# A nanobody interface with phage protein D

The target was phage protein D from Actinomycetes.

Target sequence: MPWGKSDEEKQVEAAQRKLQAQQAEDQRAREAFLRTPVGQATEAKKRGDRFFEAQLDAAQLKGAASAFGSSDNTLRPHASAPDTLGQIEEIGWRLEHVSHAFIETGATTTNRMLGTGQGMVTRGLVTGFYLFRNAD

Starting nanobody, numbered sequentially along the chain: QVQLVESGGGLVQAGGSLRLSCAASGSISNSNSMGWYRQAPGKQRELVAAIYIFDVINYADSVKGRFTISRDNAKNTVYLQMNSLKPGDTAVYYCNLRRYRSSSTYDYWGQGTQVTVSS

This is the structural model for those sequences.
């Protein structure tokens, strides 16, 4: 028996490692896709669901509480992918209804120095709920 | 990084059939979707058929029942079988590959192949 691995065995093992690395990369890309709205719509289409709802954030509210003044709440647009809705429809969904809601994610309360109560800031986001009907 | 080459277009009489092929160069993964779009003179490019992840397939209403999309992953090739062709199917047909990465998408397009359906 030859000592160590033959050149042919090394080539086979290298090819197997390359294939395994490719499969791992594909799996990671698949998992990342399934977390996106388009991926969720694709999975729902595969299941044969009659409706699919996507939640896409439109804006984020941030604020800062102050000991001396009113709270400063600032609504900041959240980058959304307008192409996302088009891609969901290309899969075979039809947009039927849209609603938007503010979702509070937290609040910070600060006592005011002059004893006039508490200052409060609210954190949250404006999100859209997009209801799609299966076009089949 | 990905190049797409369409083939199989040509002139065909109404009622005839054609099979388009799109060969992809480079690395193709299961996280891609592949499909066919077409553009007739004076019209906007429109989806014809696509295969998404999980083998989810969608067809434009105008081609349902007449066209069939399929994919051979070993050859990195997608096919469009076009049956019962009509003069209204005359267009340049483009292969598309859409790659998903995190929240981004990337489209790759072929050069197009002409399909002409005579009456």
């Amino acid at each position: 028996m030859p000592w160590g691995k033959s050149d042919e065995e090394k080539q086979v093992e290298a090819a197997q490692r390359k294939l395994q690395a490719q499969q791992a990369e594909d799996q990671r890309a698949r998992e990342a896709f399934l977390r996106t709205p388009v991926g969720q719509a694709t999975e729902a289409k595969k299941r044969g669901d009659r409706f699919f709802e996507a939640q896409l954030d439109a804006a984020q509210l941030k604020g800062a509480a102050s000991a001396f003044g009113s709270s400063d709440n600032t609504l900041r647009p959240h980058a959304s992918a307008p192409d996302t809705l088009g891609q969901i429809e290309e899969i075979g969904w039809r947009l039927e209804h849209v609603s938007h809601a503010f979702i509070e994610t937290g609040a910070t309360t600060t006592n005011r120095m002059l004893g006039t109560g508490q200052g409060m800031v609210t954190r949250g986001l404006v999100t859209g709920f997009y209801l799609f009907r299966n076009a089949d | 990084q990905v190049q797409l080459v369409e083939s199989g277009g040509g002139l065909v009489q109404a009622g005839g059939s054609l099979r388009l092929s799109c060969a992809a160069s480079g690395s193709i993964s299961n996280s891609n979707s592949m499909g066919w779009y077409r553009q007739a003179p004076g019209k906007q490019r429109e989806l014809v058929a696509a295969i998404y992840i999980f083998d989810v397939i969608n067809y434009a209403d105008s081609v349902k029942g007449r066209f069939t999309i399929s994919r051979d992953n070993a050859k990195n090739t997608v096919y469009l079988q076009m049956n019962s062709l009509k003069p209204g199917d005359t267009a340049v047909y483009y292969c598309n590959l859409r790659r998903y990465r995190s929240s981004s998408t990337y489209d790759y397009w072929g050069q197009g192949t002409q399909v002409t359906v005579s009456s």

All structures and outcomes described here were computed predictions, and none was confirmed by experiment.

## CDR3 and the target's E90 and F33

The first trial combined S27T in the binder's CDR1 with R98Y in CDR3. S27 had only grazed target Q22, whereas R98 had formed a salt bridge with target E90. Predicted affinity for the double variant went down, and the starting design remained the incumbent, the best design so far. The variant could not be placed reliably on the target. Losing the charge pair was a plausible cause, although the effects of the two edits could not be separated.

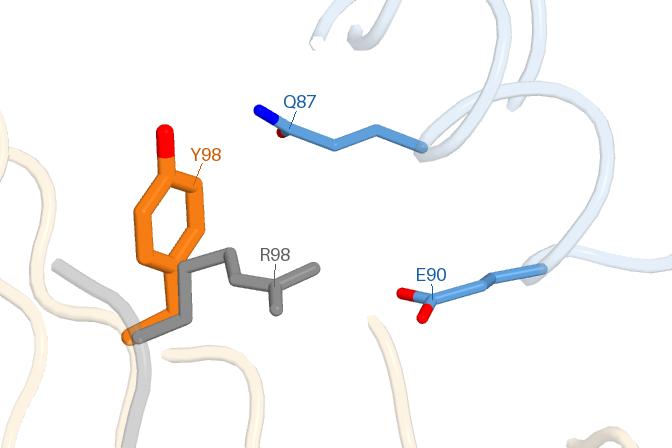
R98Y overlaid on the earlier pose, with the old side chain in gray, the new one in orange and target Q87 and E90 in blue. Each close-up shows one of several predicted models, with close polar atoms joined by dashes; the discussion ignores those that don't recur across predictions.

The next trial made the CDR3 edit Y100V, replacing a ring that had rested against target F33. Modelled binding to the target under Y100V was roughly preserved, and the incumbent stayed. Valine still met F33, while binder N32 and I53 gained contacts with target F33 and L34, respectively, and binder Y52 lost its packing against target E90. A smaller nonpolar side chain apparently sufficed at position 100.

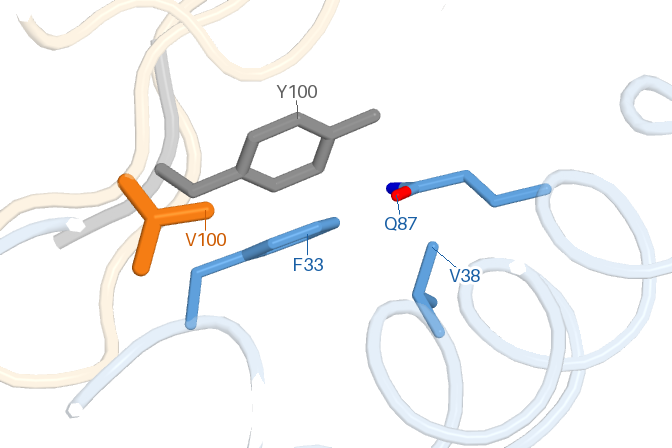
Y100V beside target F33, V38 and Q87.

## CDR2 beside the target's I91

The edit N58T replaced a CDR2 asparagine that had hydrogen-bonded to the backbone of target E90 and leaned on I91. What N58T produced was tighter predicted binding, and the variant became the incumbent. Threonine kept the I91 contact without the hydrogen bond. Binder N30, N32 and I53 gained contacts with target D26, F33 and L34, respectively, while binder Y52 stopped packing against E90. Threonine's methyl group may have suited the nonpolar I91, or the benefit may have come from these wider adjustments.

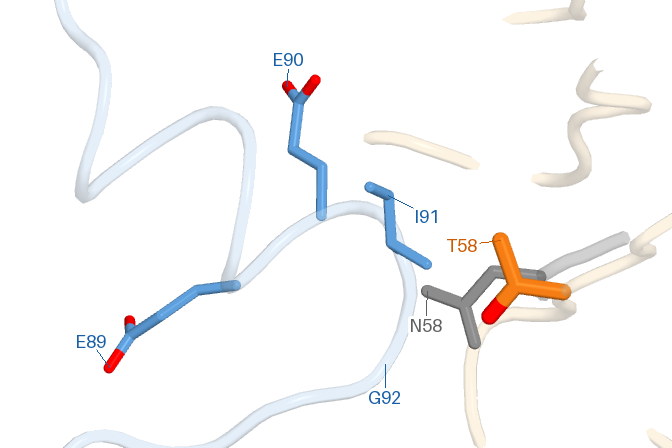
N58T beside target E89, E90, I91 and G92.

## The CDR1 edge

In CDR1, S29T added a methyl group to a serine that had made only glancing contact with target R30. Predicted affinity for the S29T variant fell, and the edit was dropped. T29 formed a hydrogen bond to target D26, but binder R101 lost its salt bridge to that residue. Binder Y100 also traded target A32 and T36 for V38 and Q87. The new local bond probably did not repay the disturbance to CDR3.

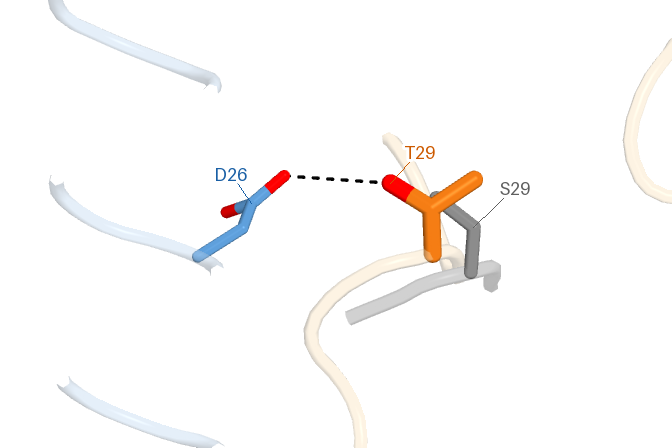
S29T beside target D26.

## CDR2 and CDR3 along the target helices

The edit V56F enlarged a CDR2 side chain that had lain against target T42, K45 and K46. Computed binding under V56F was impaired, so the incumbent kept its valine. Phenylalanine touched the same residues and also reached target I91, but the binder adopted a different pose. In this setting, accommodating the ring may have cost more than the added contact returned.

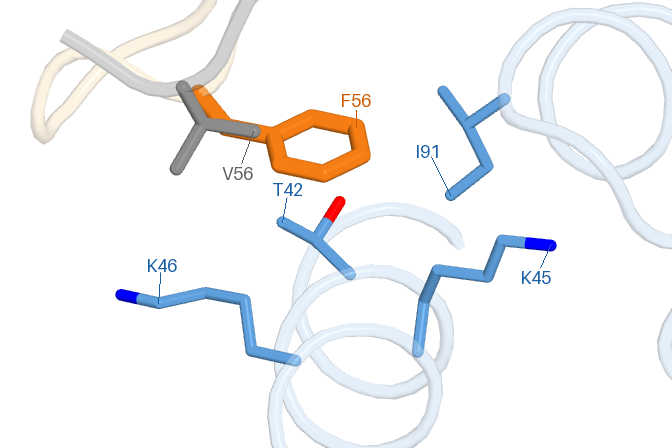
V56F near target T42, K45, K46 and I91, with the old binder overlaid on the new pose.

The following trial paired F54R in CDR2 with Y100W in CDR3. F54 had contacted target L34, and Y100 had covered target A32, F33 and T36. The pair produced far weaker predicted binding and was discarded. No dependable pose emerged. A long, charged side chain beside leucine or a bulkier ring against the helix could each have spoiled the fit, and the trial did not distinguish between them.

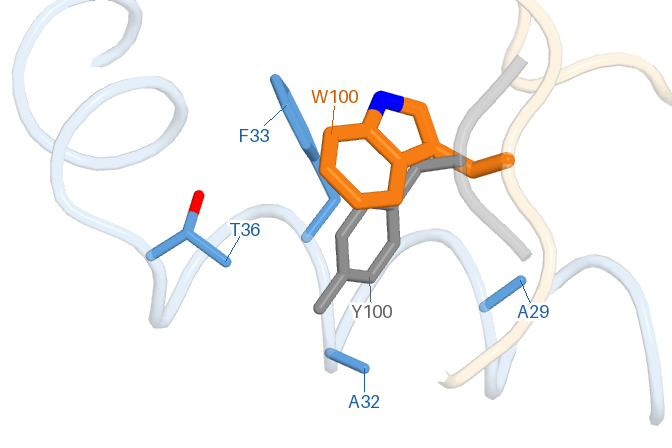
Y100W overlaid on the earlier pose, near target A29, A32, F33 and T36.

The edit Y52G removed the side chain of a CDR2 residue that had hydrogen-bonded to the backbone of target E90 and pressed against I91. Predicted affinity for Y52G dropped sharply, and tyrosine was retained. The variant had no well-defined position on the target. Glycine probably left a gap where the ring had been, and its flexibility may also have loosened the loop.

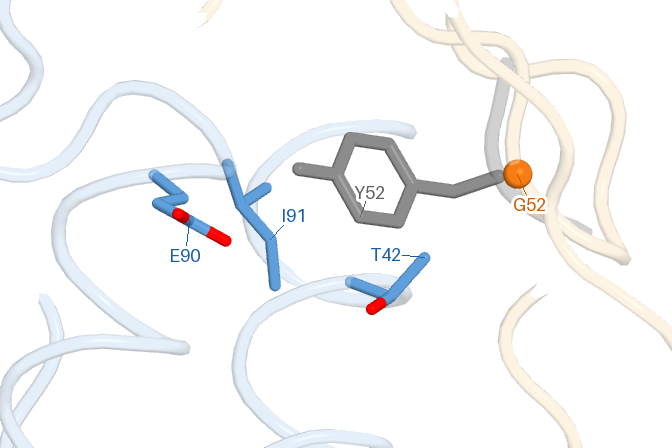
Y52G overlaid on the earlier pose, near target T42, E90 and I91.

Next, T58S and R98S were made together. T58 had rested on target I91, and R98 had paired with the charge of target E90. Modelled binding under these edits was severely impaired, and the incumbent stood. The complex could not be predicted with confidence. Serine offered neither threonine's methyl group nor arginine's positive charge, and either loss might have contributed.

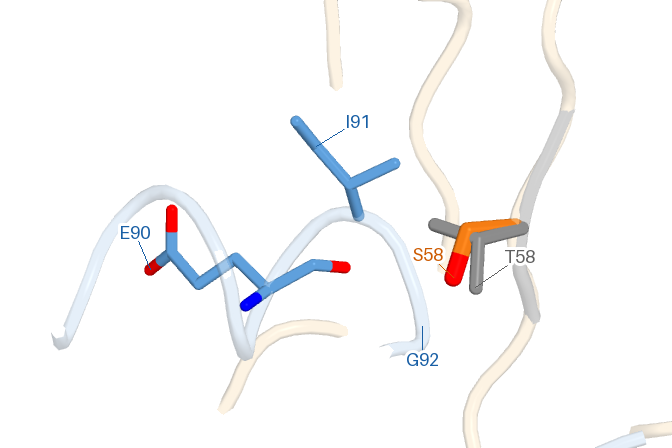
T58S overlaid on the earlier pose, near target E90, I91 and G92.

The edit F54N put a small amide in place of the CDR2 ring that had touched target L34. It produced tighter predicted binding and joined T58 in the new incumbent. The pose shifted, with N54 lying against target F33 and hydrogen-bonding to T42 and E43. Binder Y52 reached F33 as binder N32 left it, binder S31 met target D26, and framework Y37 lost its hydrogen bond to target E90. The amide likely satisfied polar groups to which a phenyl ring could offer little.

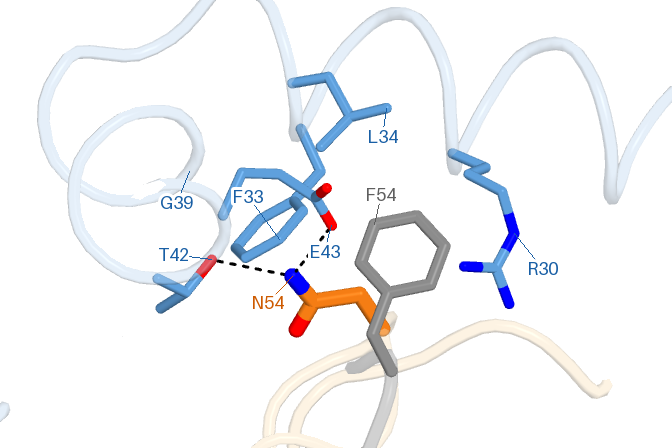
F54N among target R30, F33, L34, T42 and E43.

The edit Y100R placed a charge where the binder's tyrosine had been lying on target A32 and F33. Predicted affinity for this variant fell steeply, and it was set aside. No trustworthy arrangement of the two proteins was found. Since valine had been tolerated here, the likely difficulty was holding a strongly hydrated guanidinium group against a nonpolar patch.

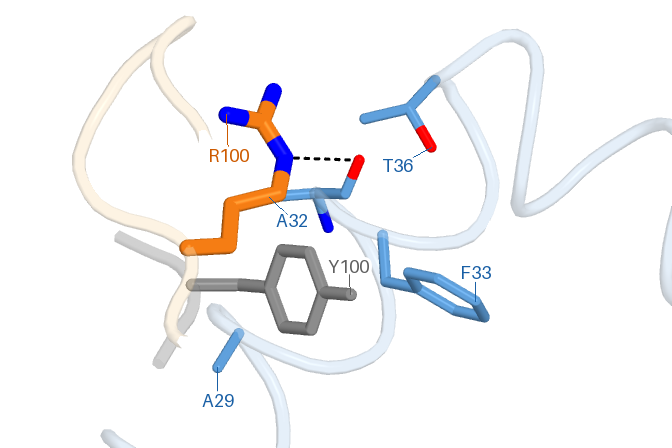
Y100R beside target A29, A32, F33 and T36.

Another trial combined V56F with R98K. In the incumbent, V56 had touched target T42 and K46, and R98 had hydrogen-bonded to target Q87. Computed binding under the pair was improved, and both edits were carried forward. F56 spanned target T42, K45, K46 and I91, while K98 only brushed Q87. Binder S31 gained a hydrogen bond to target D26 as binder N30 lost its own, and binder I53 reached target R30.

Lysine's hydrocarbon stem can support a ring, which may explain how F56 fitted beside the target's K45 and K46. Yet V56F alone had fared worse earlier. The difference could have come from R98K, from the pose that accompanied N54, or from both.

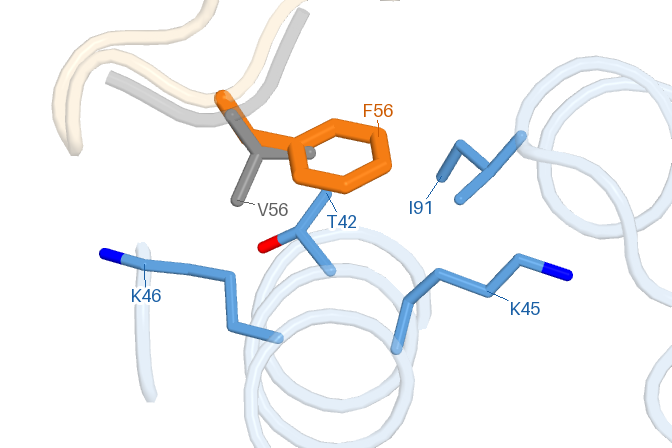
V56F beside target T42, K45, K46 and I91.

The edits N54R and K98D were then tried together. N54 had contacted target F33, hydrogen-bonded to T42 and E43, and made a backbone hydrogen bond with K46, while K98 had lightly touched target Q87. The result was far weaker predicted binding, and neither edit was kept. The binder's placement was uncertain. Arginine may have been too long for the asparagine's site, and aspartate may have been repelled by target E90.

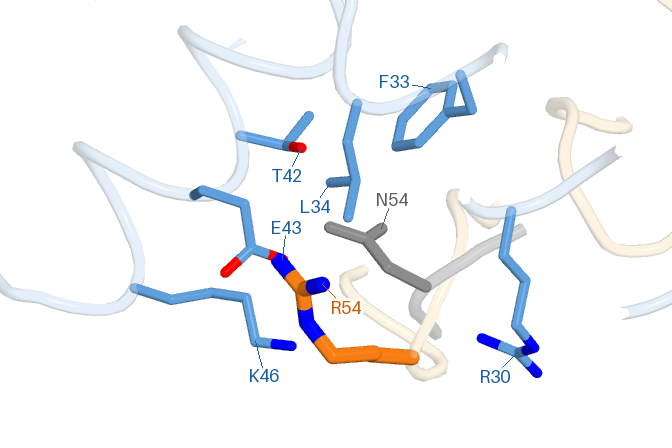
N54R overlaid on the earlier pose, near target F33, T42, E43 and K46.

Within CDR2, N54W was next paired with F56N. N54 had supplied the hydrogen bonds to target T42, E43 and K46, and F56 had covered target T42, K45, K46 and I91. Predicted affinity for the variant went far down, leaving the incumbent in place. No reliable complex was obtained. Reversing the order of amide and ring plausibly mismatched both sites, although neither edit could be blamed individually.

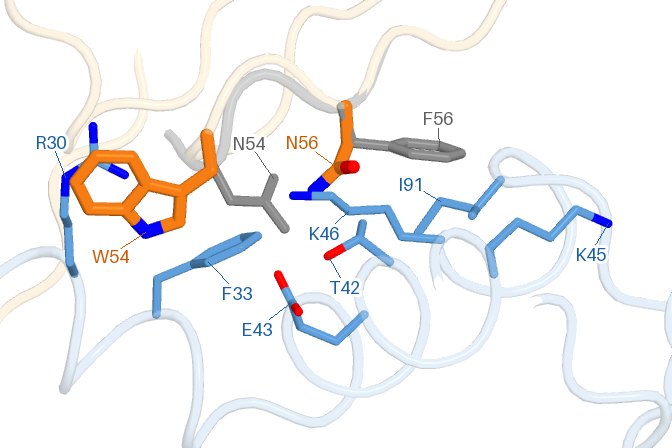
N54W and F56N overlaid on the earlier pose, near target F33, T42, E43, K45, K46 and I91.

The single edit F56L exchanged the ring lying across target T42, K45, K46 and I91 for a branched aliphatic group. Modelled binding under F56L was essentially preserved, and the incumbent kept F56. Leucine held those contacts except for I91, and binder T58 lost a hydrogen bond that it had by then formed to the backbone of target E90. Neither aromaticity nor the reach to I91 seemed essential at position 56.

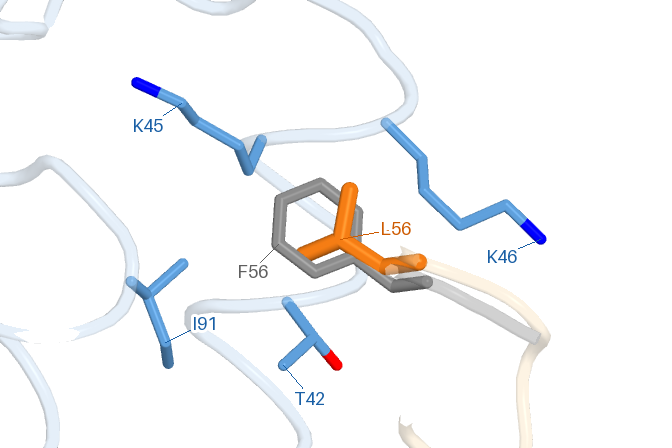
F56L beside target T42, K45, K46 and I91.

## Loops facing the target from Q22 to R35

In CDR1, S29H replaced a serine that now sat against target E25. What S29H produced was practically unaltered predicted binding, and it was not adopted. Histidine only skimmed target Q22 and D26. This peripheral position seemed to contribute little directly, which fitted the idea that the earlier threonine had acted through changes elsewhere.

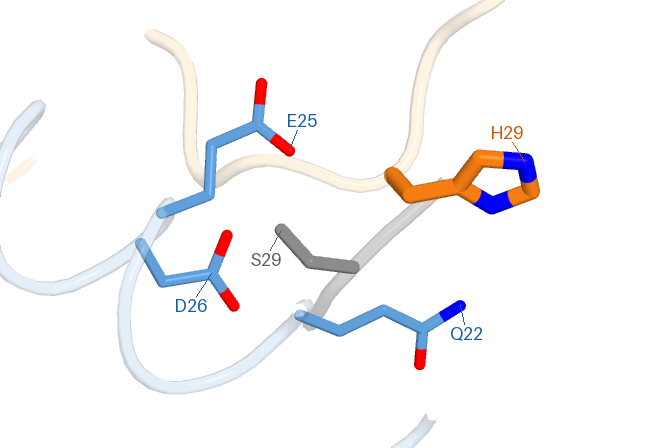
S29H beside target Q22, E25 and D26.

The edit I53T made a CDR2 residue smaller and more polar. I53 had nestled against target A29, R30 and F33, with a backbone hydrogen bond to R30. Predicted affinity for I53T went down, and isoleucine stayed. Threonine retained only the F33 contact, and binder S31 lost its hydrogen bond to target D26. New contacts from binder Y37 to target E90 and from binder Y100 to target T36 apparently could not offset the reduced coverage of the helix.

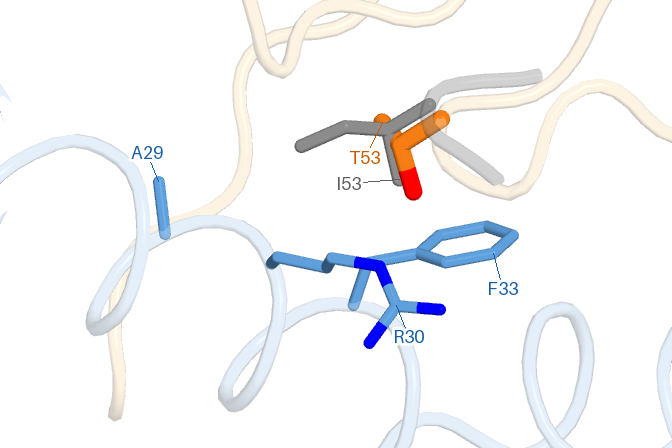
I53T beside target A29, R30 and F33.

The edit N54F restored the starting residue where asparagine had touched target F33 and bonded to T42, E43 and K46. Computed binding under N54F was greatly impaired, and N54 was retained. The ring contacted only target R30, while binder Y52 lost its packing against target T42 and binder I53 lost its own against R30. This single edit supported the inference that the amide's hydrogen bonds helped seat the surrounding loop.

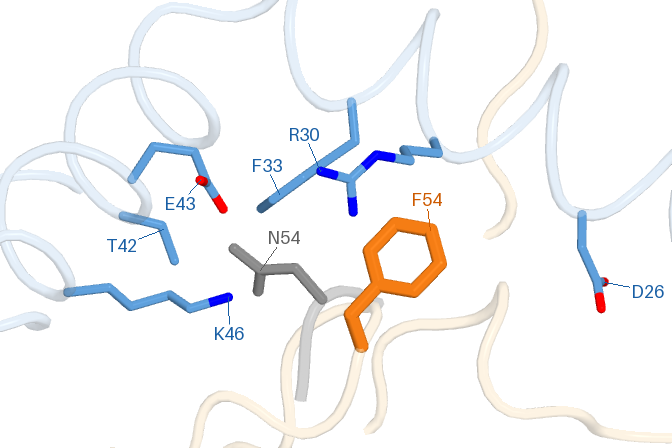
N54F among target R30, F33, T42, E43 and K46.

In CDR3, S102G removed a side chain at the fringe of target A32 and R35. It left predicted binding about the same, and the incumbent was unchanged. Glycine made similarly faint contact with both residues, suggesting that the serine hydroxyl had added little.

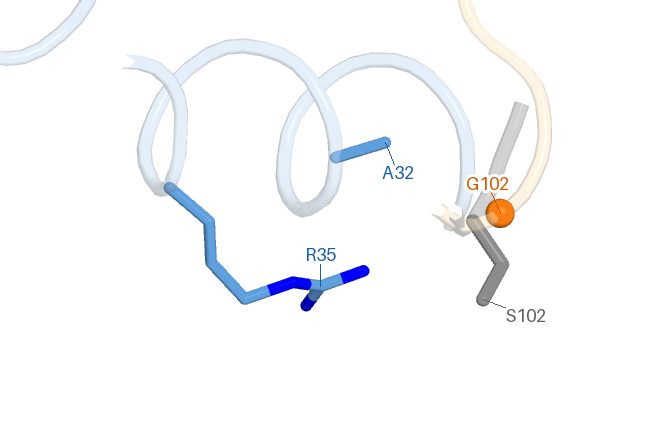
S102G beside target A32 and R35.

## The interface as a whole

The best design carried F54N, V56F, N58T and R98K. It was predicted to bind far better than the starting nanobody, and its interface was modelled with confidence.

Final sequence: QVQLVESGGGLVQAGGSLRLSCAASGSISNSNSMGWYRQAPGKQRELVAAIYINDFITYADSVKGRFTISRDNAKNTVYLQMNSLKPGDTAVYYCNLKRYRSSSTYDYWGQGTQVTVSS

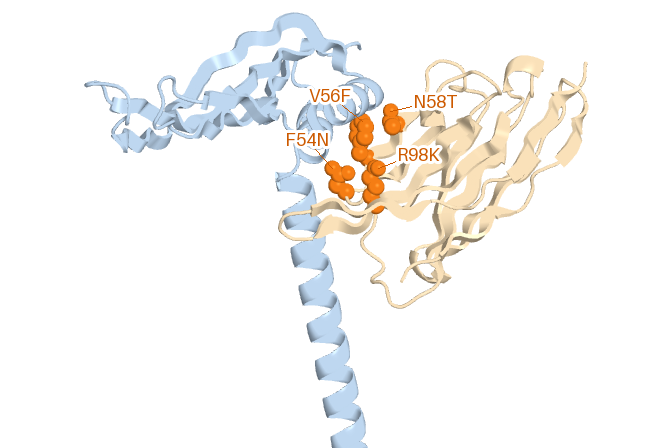
The final complex, with the target in pale blue, the binder in pale orange and the side chains that differ from the start as orange spheres.

The predictions favored an interface carried mainly by the binder's CDR2. Y52 laid a ring against target F33, T42 and I91, and I53 provided nonpolar bulk against target A29, R30 and F33. Position 54 did best with a small amide that hydrogen-bonded to target T42 and E43. With N54 and K98 present, position 56 accepted either phenylalanine or leucine against target T42, K45 and K46. At position 58, threonine was preferred to asparagine beside target E90 and I91.

Around this core, binder S31 bonded to target D26 and framework L47 rested on target E90. The predictions favored an uncharged side chain with nonpolar surface, tyrosine or valine, at binder position 100 against target F33. They were also consistent with a preference for positive charge at position 98, although that position was never edited alone.

The single edits they disfavored were removing the ring at 52, shortening 53 to threonine, returning phenylalanine to 54, placing arginine at 100 and putting threonine at 29. Enlarging 56 was also disfavored while F54 and R98 remained, so an added contact was worth judging together with the pose and the neighboring contacts that came with it.